# An antibody at the helical face of ribosomal protein L29

A helical surface rich in lysine and arginine poses a mixed chemical problem. Its positive charges invite acidic partners, but its leucines and isoleucines call for nonpolar contact, and its asparagines and serines need hydrogen bonds once water is displaced. Ribosomal protein L29 from Bacillaceae presents such a surface, here to an antibody Fv. All structures and binding changes below are computed, not measured in the laboratory.

Target sequence: MNKSLILLDIQTLNNELSNNRKRSIKIIKRLQQEPTNLMLKRRLKKIKLDNENISKKQHELWKLYKEK

Starting antibody: VH: QVQLVQSGAEVKKPGSSVKVSCKASGGSISNHPVSWVRQAPGQGLEWMGWILPLVSLPNYAQKFQGRVIITADESSNTAYMELNSLKSEDTAVYYCAKKYGFDVDASPDDEERNVDIWGQGTMVTVSS VL: DIVLTQTPLSLPVSLGDQASISCRSSQSLLDDDGDYYLHWYLQKPGQSPKLLIYKASNRASGVPDRFSGSGSGTDFTLKISRVEAEDLGVYFCSQRSLEEPSTFGAGTKLELK

Modelled complex:
């Protein structure tokens, strides 16, 4: 995989994080009004796991970039 | 009360990468955003990005998208900023700062939301 | 990205003078809560920046009352009623919202004539 394809994949993952940012902000604003809403807390945990997986993929892509 | 301690100065070659750490003490990093800001010698402040550790959610300045990775490790209470494909223009002091205002468990009027704490800075020099 | 334009870039003063620093934003900084997410920092040589004013007009803890912030929409001002030697340094405005990338003004150096 050449370096420019690796950078494109990293940018795609940044776009996924941007979408998750918008969702998280909406949920966090609602939790400030509904602090005991367990469904909203569960949705944040799911987003956290997704963001952690995306960050892990980005780290591996940067490792691959350095090796080339 | 809360303190941010950064890793030591680094000298790097162009094309390499650097990873700066920012360890919190006296409080958890999980509940507030952690920002990364740099300052080239004799220049102004330049925001690079931030992370909300609560949801492991980074946000990057457009200039650094594709080159920067900001992460947090709650078990070590440490945030990280990795900058890749270094150029001489990346020579700067890099700061972490605790961003106020975004705590799920605090009231909107909580004074802790207004605290702004900066690390001591990490000098990164990029030269041949 | 939101552009912040500071004027002046250099502001020579005598001690005891009143000083005024302007920050203009390329977009309104009013958030949904009715707050302006424009902040002011002072950086002294060899130190990290320190927050002076948050949300346009609120003094941070420990900041003397000779510092005041004002403004709305796109136009913001930091005033120092009587400059003291400890006030010398570089002043930055910053916008820091959760929905937009943060940015800084270029800085205003407050220095003795």
């Amino acid at each position: 995989m050449n370096k420019s394809l690796i950078l494109l994949d990293i940018q795609t993952l940044n776009n996924e994080l941007s979408n998750n940012r918008k969702r998280s902000i909406k949920i966090i604003k609602r939790l400030q009004q509904e602090p005991t809403n367990l469904m909203l807390k569960r949705r944040l945990k799911k987003i956290k796991l997704d963001n952690e997986n995306i960050s892990k993929k980005q780290h591996e892509l940067w490792k691959l970039y350095k090796e080339k | 009360q809360v303190q941010l301690v950064q890793s030591g100065a680094e000298v790097k070659k162009p094309g390499s990468s650097v990873k700066v750490s920012c360890k919190a003490s006296g409080g958890s990093i999980s509940n507030h955003p952690v920002s990364w800001v740099r300052q080239a010698p004799g220049q102004g402040l330049e925001w690079m990005g931030w992370i909300l550790p609560l949801v492991s959610l980074p946000n990057y300045a457009q200039k650094f998208q594709g080159r920067v990775i900001i992460t947090a490790d709650e078990s070590s209470n440490t945030a990280y900023m990795e900058l890749n494909s270094l150029k001489s223009e990346d020579t700067a002091v890099y700061y972490c700062a605790k961003k106020y205002g975004f705590d799920v468990d605090a009231s909107p009027d909580d004074e802790e939301r207004n605290v702004d704490i900066w690390g001591q800075g990490t000098m990164v020099t990029v030269s041949s | 990205d939101i552009v912040l334009t500071q004027t002046p870039l250099s502001l020579p003063v005598s001690l005891g003078d009143q000083a005024s620093i302007s920050c203009r934003s390329s977009q309104s900084l009013l958030d949904d809560d009715g707050d302006y997410y424009l902040h002011w920092y002072l950086q002294k040589p060899g130190q990290s920046p320190k927050l002076l004013i948050y949300k346009a007009s609120n003094r941070a803890s420990g900041v003397p009352d000779r510092f005041s912030g004002s403004g709305s929409g796109t136009d913001f001002t930091l005033k120092i009623s009587r400059v003291e030697a400890e006030d010398l340094g570089v002043y930055f405005c910053s916008q820091r919202s959760l929905e937009e990338p943060s940015t800084f003004g270029a800085g205003t150096k407050l220095e003795l004539k």

Numbering runs sequentially along each chain, and antibody residues are marked heavy or light. Initially, heavy CDR-H2 lies against target Leu17, Arg21, Leu44 and their neighbours, while CDR-H3 covers target Ile28. Light Asp32 and Glu99 pair with target Lys29, and the heavy framework reaches target Lys48, Trp62 and Lys66. Each mutant is built on, and compared with, the best design so far, called the incumbent.

## 1. Heavy L57W

Heavy Leu57, in CDR-H2, rests against target Asn20 and Arg21. With tryptophan in its place, the mutant is a poorer predicted binder. No reliable pose emerges, so any explanation is tentative, but the rigid indole may be too large for this spot.

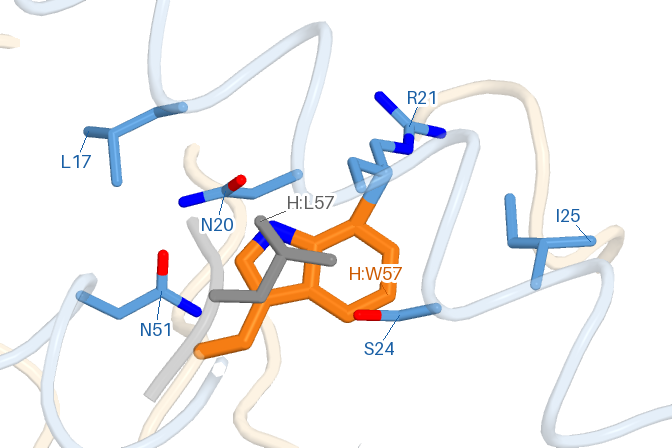
Heavy L57W near target Leu17, Asn20, Arg21, Ser24, Ile25 and Asn51, with the old side chain gray, the new one orange and target residues blue. Dashes in these pictures mark polar contacts in a single prediction; the description keeps to bonds found in a majority of the models.

## 2. Heavy L54Y

In the same loop, heavy Leu54 just grazes target Lys48. Mutation to tyrosine is expected to reduce affinity. The complex again cannot be placed with confidence; perhaps the position suits leucine's shape better than a flat ring.

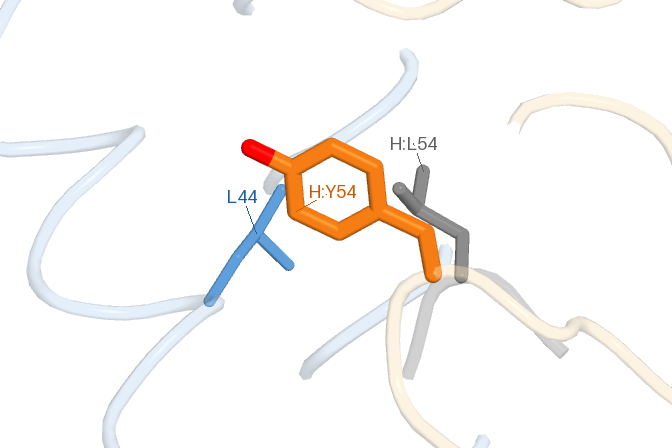
Heavy L54Y beside target Leu44.

## 3. Heavy R113I

Heavy Arg113, in CDR-H3, makes only glancing contact with target Gln32. Isoleucine is predicted to be tolerated, with essentially no change. It has no persistent target partner, and heavy Val104 loses target Leu31, so neither contact seems important. The incumbent stays.

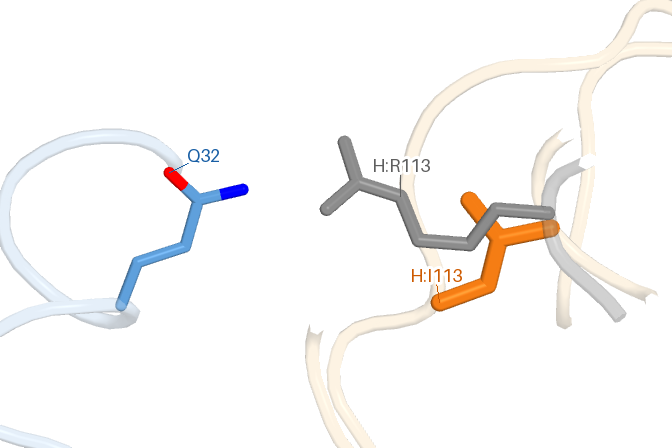
Heavy R113I with target Gln32.

## 4. Light R96Y

Light Arg96, in CDR-L3, has no lasting contact with the target. The tyrosine mutant is a much better predicted binder and becomes the incumbent.

Tyrosine also stays clear of the target, but the backbone of nearby light Leu98 gains a hydrogen bond to target Arg21. Heavy Asn59 leaves that arginine, and heavy Val104 leaves target Leu31. The benefit appears indirect: tyrosine may settle the loop, and it removes a positive charge from an antibody facing a basic protein.

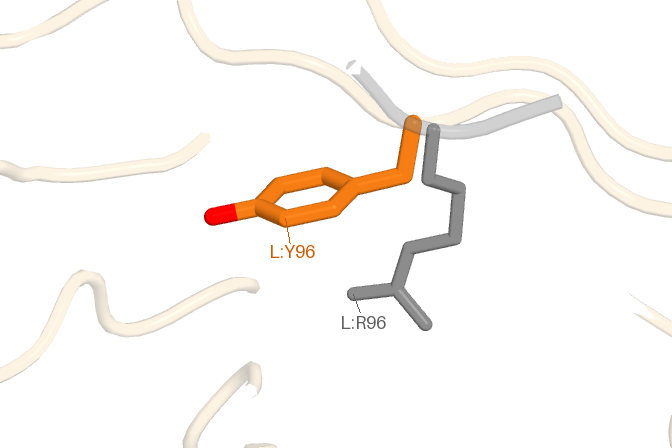
Light R96Y, with no target residue close enough to draw.

## 5. Heavy G101D and R113K

Both positions lie in CDR-H3, where heavy Gly101 has no regular target partner and heavy Arg113 brushes target Gln32. Together, aspartate and lysine are predicted to be severely damaging. Neither engages the target, although heavy Ile69 gains contact with target His59. Since position 113 accepted isoleucine earlier, losing glycine's flexibility is a plausible cause, but the mutations are not separated.

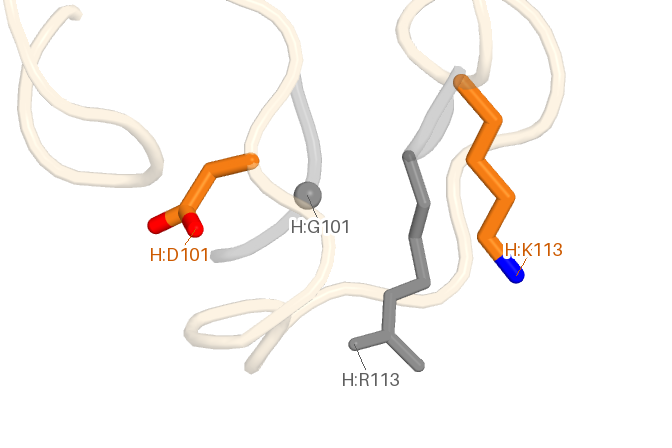
Heavy G101D and R113K, with the old binder laid onto the new pose and no target residue within drawing range.

## 6. Heavy L54S

In the incumbent, heavy Leu54 now leans on target Ile28. Shortening it to serine is expected to reduce affinity sharply. Serine loses the isoleucine and merely skims target Lys48. Taken with the tyrosine result, this suggests a need for a medium-sized aliphatic side chain.

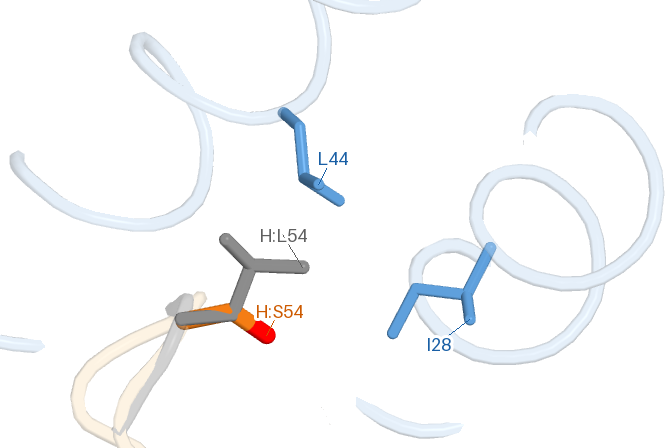
Heavy L54S with target Ile28 and Leu44.

## 7. Light L98R

Light Leu98, in CDR-L3, covers target Ile25 and hydrogen-bonds through its backbone to target Arg21. Arginine here gives a far poorer predicted binder. The backbone bond survives, but the Ile25 contact goes and the new positive charge sits near target Lys29. The pose shifts, parting heavy Leu54 from target Ile28. Lost nonpolar contact and charge repulsion probably both contribute.

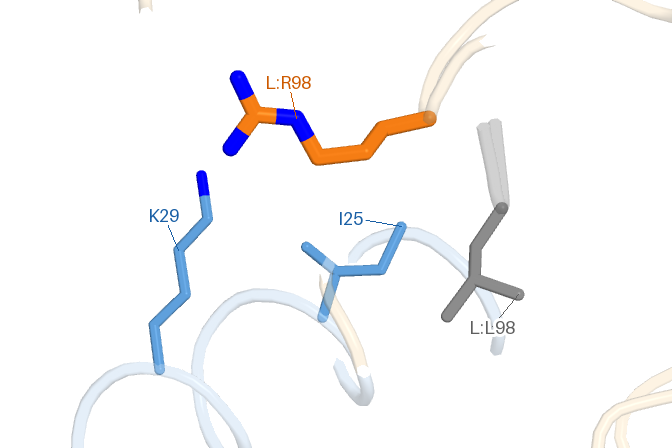
Light L98R with target Ile25 and Lys29.

## 8. Heavy S56D and R113Q

Heavy Ser56, in CDR-H2, nestles against target Lys48 and Glu52 and hydrogen-bonds to the glutamate; heavy Arg113 skims target Gln32. Introducing aspartate and glutamine, respectively, is predicted to be highly damaging. No dependable pose results. Aspartate might repel target Glu52 where a hydroxyl could bond to it, though the pair cannot establish this.

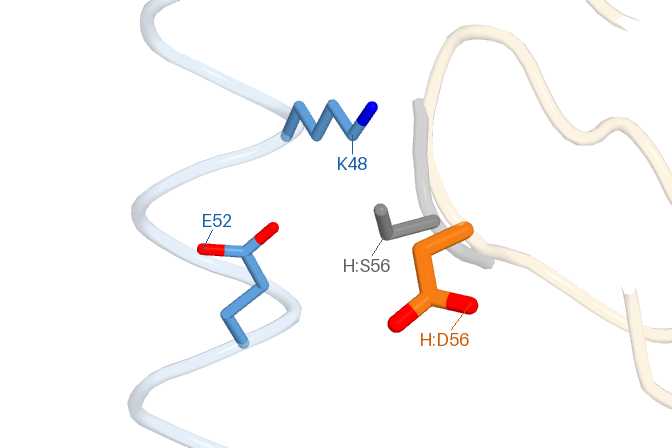
Heavy S56D with target Lys48 and Glu52.

## 9. Heavy P33V

Heavy Pro33, in CDR-H1, keeps no sustained contact with the target. Valine is predicted to be advantageous, and this mutant takes over as incumbent. The new residue is likewise out of contact, so the interface offers no explanation. Releasing proline's backbone constraint may let the neighbouring loops sit more favorably.

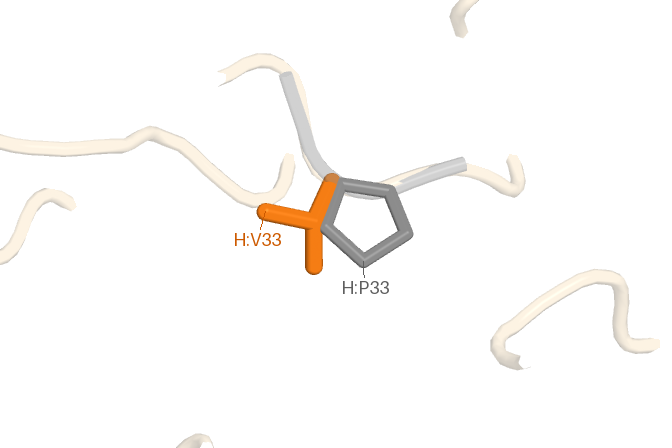
Heavy P33V, with no target residue near enough to show.

## 10. Light D33Q and L98R

Light Asp33, in CDR-L1, lacks a stable target partner, whereas light Leu98 holds target Ile25 and, through its backbone, Arg21. The glutamine and arginine mutations together are expected to reduce affinity. Neither new residue maintains target contact, and the pose moves, drawing heavy Leu54 off target Ile28. Both mutations make the antibody more positive, and L98R already fared badly alone, so glutamine's share is unknown.

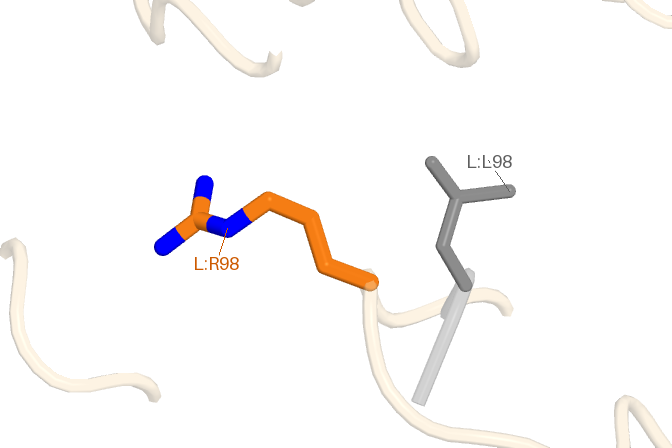
Light L98R, with the old binder laid onto the new pose and no target residue close enough to draw.

## 11. Light D33N

Here the noncontacting light Asp33 alone is changed, to asparagine. The mutant is a much poorer predicted binder. Asparagine makes no lasting contact either, yet the pose shifts: heavy Leu54, Ser56 and Leu57 lose their packing against target Ile28, Glu52 and Leu17, respectively, while other contacts form. Because the shape hardly changes, the carboxylate may matter for long-range attraction or loop structure.

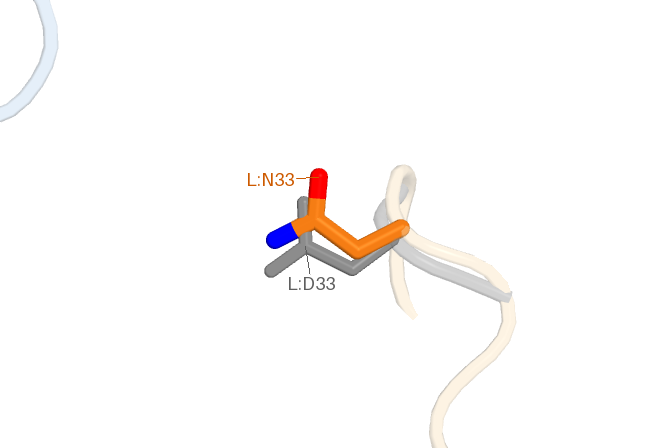
Light D33N, with the old binder laid onto the new pose and no target residue in range.

## 12. Heavy V104F

Heavy Val104, in CDR-H3, sits against target Ile28. Enlarging it to phenylalanine is predicted to be very damaging. The ring keeps that contact, but heavy Gln65 loses target Trp62 and the heavy Gly66 backbone loses its hydrogen bond to target Lys66. Extra bulk at one end of the interface may loosen the other.

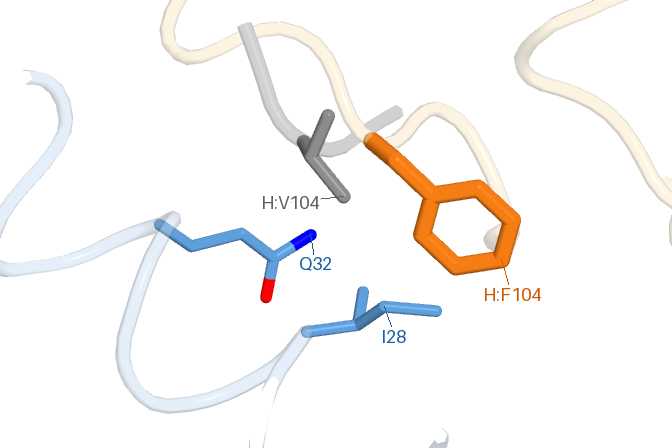
Heavy V104F with target Ile28 and Gln32.

## 13. Heavy D103E

Heavy Asp103, also in CDR-H3, lies at the edge of contact with target Gln32. Glutamate yields a poorer predicted binder. It keeps the same charge and the same faint touch, so the contacts leave the result unexplained.

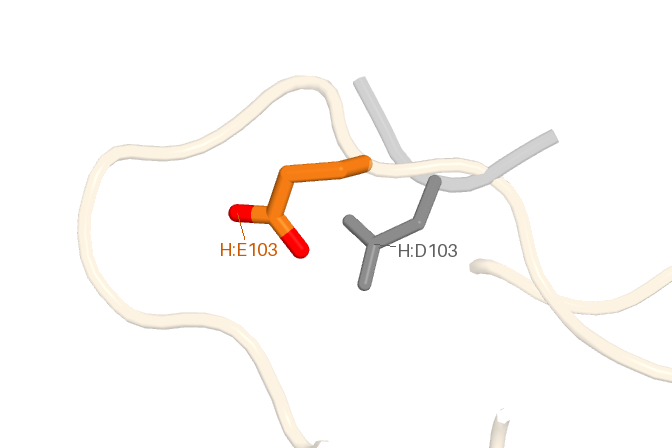
Heavy D103E, with no target residue near enough to draw.

## 14. Heavy L54V and D103W

Heavy Leu54, which meets target Ile28, becomes valine, and heavy Asp103, which grazes target Gln32, becomes tryptophan. The combination is expected to reduce affinity greatly. In a shifted pose, valine misses Ile28 and only brushes target Lys48, while tryptophan gains no firmer hold on Gln32. Shorter reach and lost negative charge are both plausible causes, and other substitutions at each position have also been unfavorable.

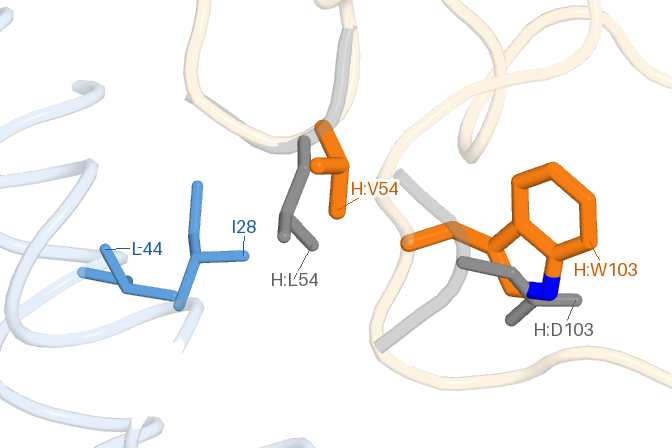
Heavy L54V and D103W with target Ile28 and Leu44.

## 15. Heavy L57Q and light Y37R

Heavy Leu57 now lies among target Leu17, Arg21 and Asn51, while light Tyr37, in CDR-L1, has no consistent target contact. With glutamine and arginine, respectively, the mutant is a better predicted binder and replaces the incumbent.

Heavy Gln57 hydrogen-bonds to the backbone of target Leu17 and Arg21 and to target Ser24 and Asn51, while resting against target Asn20 and Arg21. Light Arg37 stays out of contact. The pose shifts, giving up heavy Leu54's contact with target Ile28 but adding hydrogen bonds from heavy Ser17 to target Lys66 and from the heavy Ser56 backbone to target Asn51. The amide looks well matched to its surroundings, although this mutant alone cannot apportion the gain.

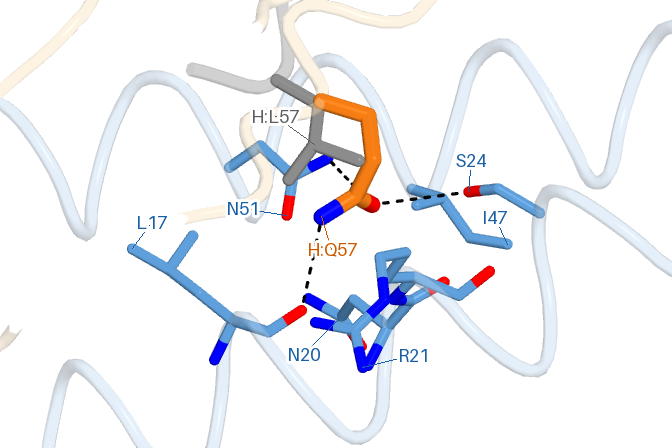
Heavy L57Q among target Leu17, Asn20, Arg21, Ser24, Ile47 and Asn51.

## 16. Heavy Q57L

Heavy Gln57, with its hydrogen bonds to the target backbone, Ser24 and Asn51, reverts to leucine while light Arg37 remains. The reversion is expected to reduce affinity substantially. Leucine retains only contact with target Arg21. This isolates the glutamine's value: the site apparently prefers a slender side chain that both donates and accepts hydrogen bonds, a description that neither leucine nor tryptophan meets.

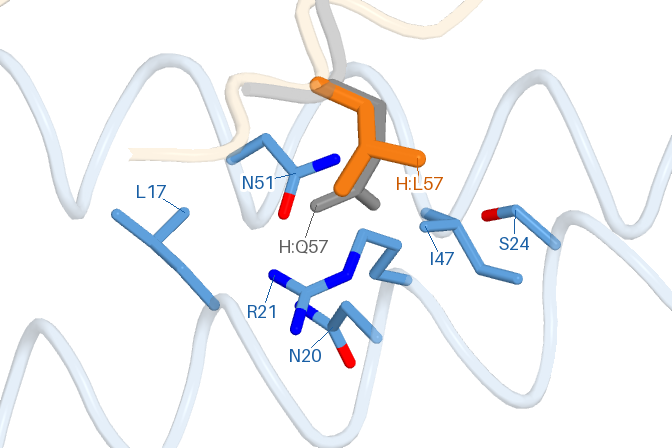
Heavy Q57L among target Leu17, Asn20, Arg21, Ser24, Ile47 and Asn51.

## 17. Heavy V55D and light E99Y

Heavy Val55, in CDR-H2, contacts target Leu44 and bonds through its backbone to target Asn51; light Glu99, in CDR-L3, forms a salt bridge with target Lys29. Changing them to aspartate and tyrosine gives a far poorer predicted binder.

In the altered pose, heavy Asp55 keeps the backbone bond, pairs with target Arg21 and hydrogen-bonds to target Ser24, while light Tyr99 lies against target Ile25. These gains apparently fail to repay the loss of target Leu44 and Lys29 as partners, though neither mutation can be singled out.

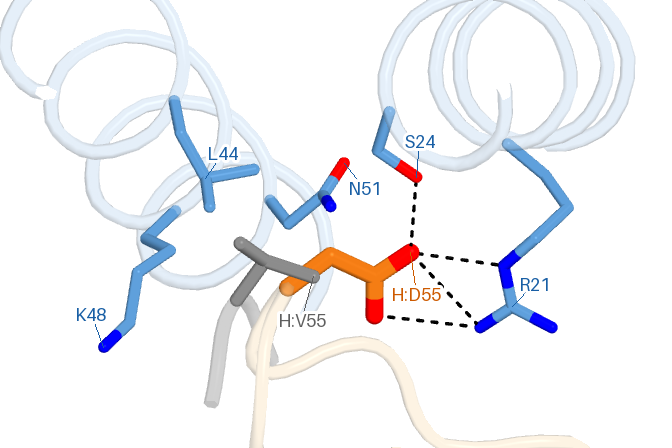
Heavy V55D with target Arg21, Ser24, Leu44, Lys48 and Asn51.

## 18. Heavy V55R

Heavy Val55, the partner of target Leu44 and Asn51, is now mutated alone to arginine. This is predicted to be severely damaging, and no trustworthy pose is found. As with aspartate, a charged group may be ill suited to a position facing leucine; arginine also brings bulk and possible repulsion from target Lys48.

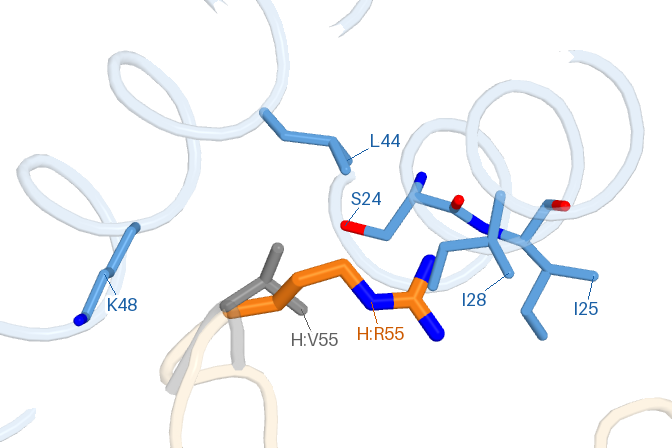
Heavy V55R laid onto the earlier design's pose, with target Ser24, Ile25, Ile28, Leu44 and Lys48.

## The resulting antibody

The best design is mutant 15, carrying heavy P33V and L57Q with light Y37R and R96Y. It is a far better predicted binder than the starting antibody, and its interface is modelled with confidence.

Final sequence: VH: QVQLVQSGAEVKKPGSSVKVSCKASGGSISNHVVSWVRQAPGQGLEWMGWILPLVSQPNYAQKFQGRVIITADESSNTAYMELNSLKSEDTAVYYCAKKYGFDVDASPDDEERNVDIWGQGTMVTVSS VL: DIVLTQTPLSLPVSLGDQASISCRSSQSLLDDDGDYRLHWYLQKPGQSPKLLIYKASNRASGVPDRFSGSGSGTDFTLKISRVEAEDLGVYFCSQYSLEEPSTFGAGTKLELK

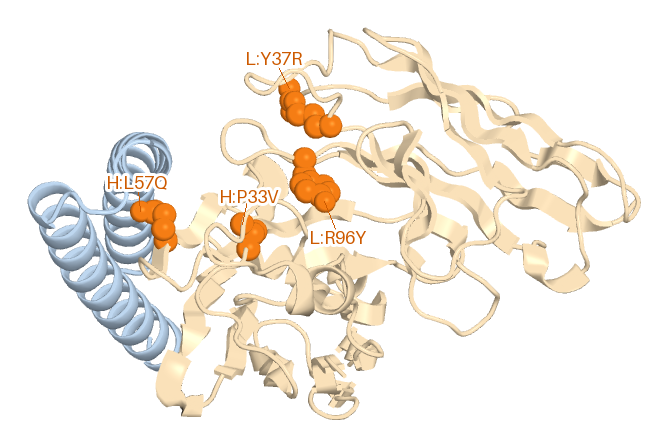
The final complex, with the target pale blue, the binder pale orange and side chains that differ from the start as orange spheres.

## What this target asks of a binder

The predictions favor an interface centred on CDR-H2. Heavy position 57 wants glutamine, bonding to the target backbone, Ser24 and Asn51. Heavy 55 suits a compact nonpolar residue against target Leu44, and heavy 56 a small hydroxyl beside target Glu52. Heavy Trp50 and Asn59 engage target Arg21, heavy Pro58 meets target Leu17, and heavy Leu52 covers target Ile28. These, like the framework contacts with target Asn14, Lys48, His59, Trp62 and Lys66, are not tested by mutation.

In CDR-L3, the modelled preference is for light Leu98 on target Ile25 and an acidic light Glu99 opposite target Lys29. Residues with little or no final contact also count: light Tyr96 and Asp33 and heavy Val33, Leu54 and Asp103 all fare better than the alternatives tried.

The predictions disfavor large aromatics at heavy 54, 57 and 104, shortening heavy Leu54, and arginine at heavy 55 or light 98. Charge is best judged position by position, since adding acid to this basic surface is no guarantee of better predicted binding.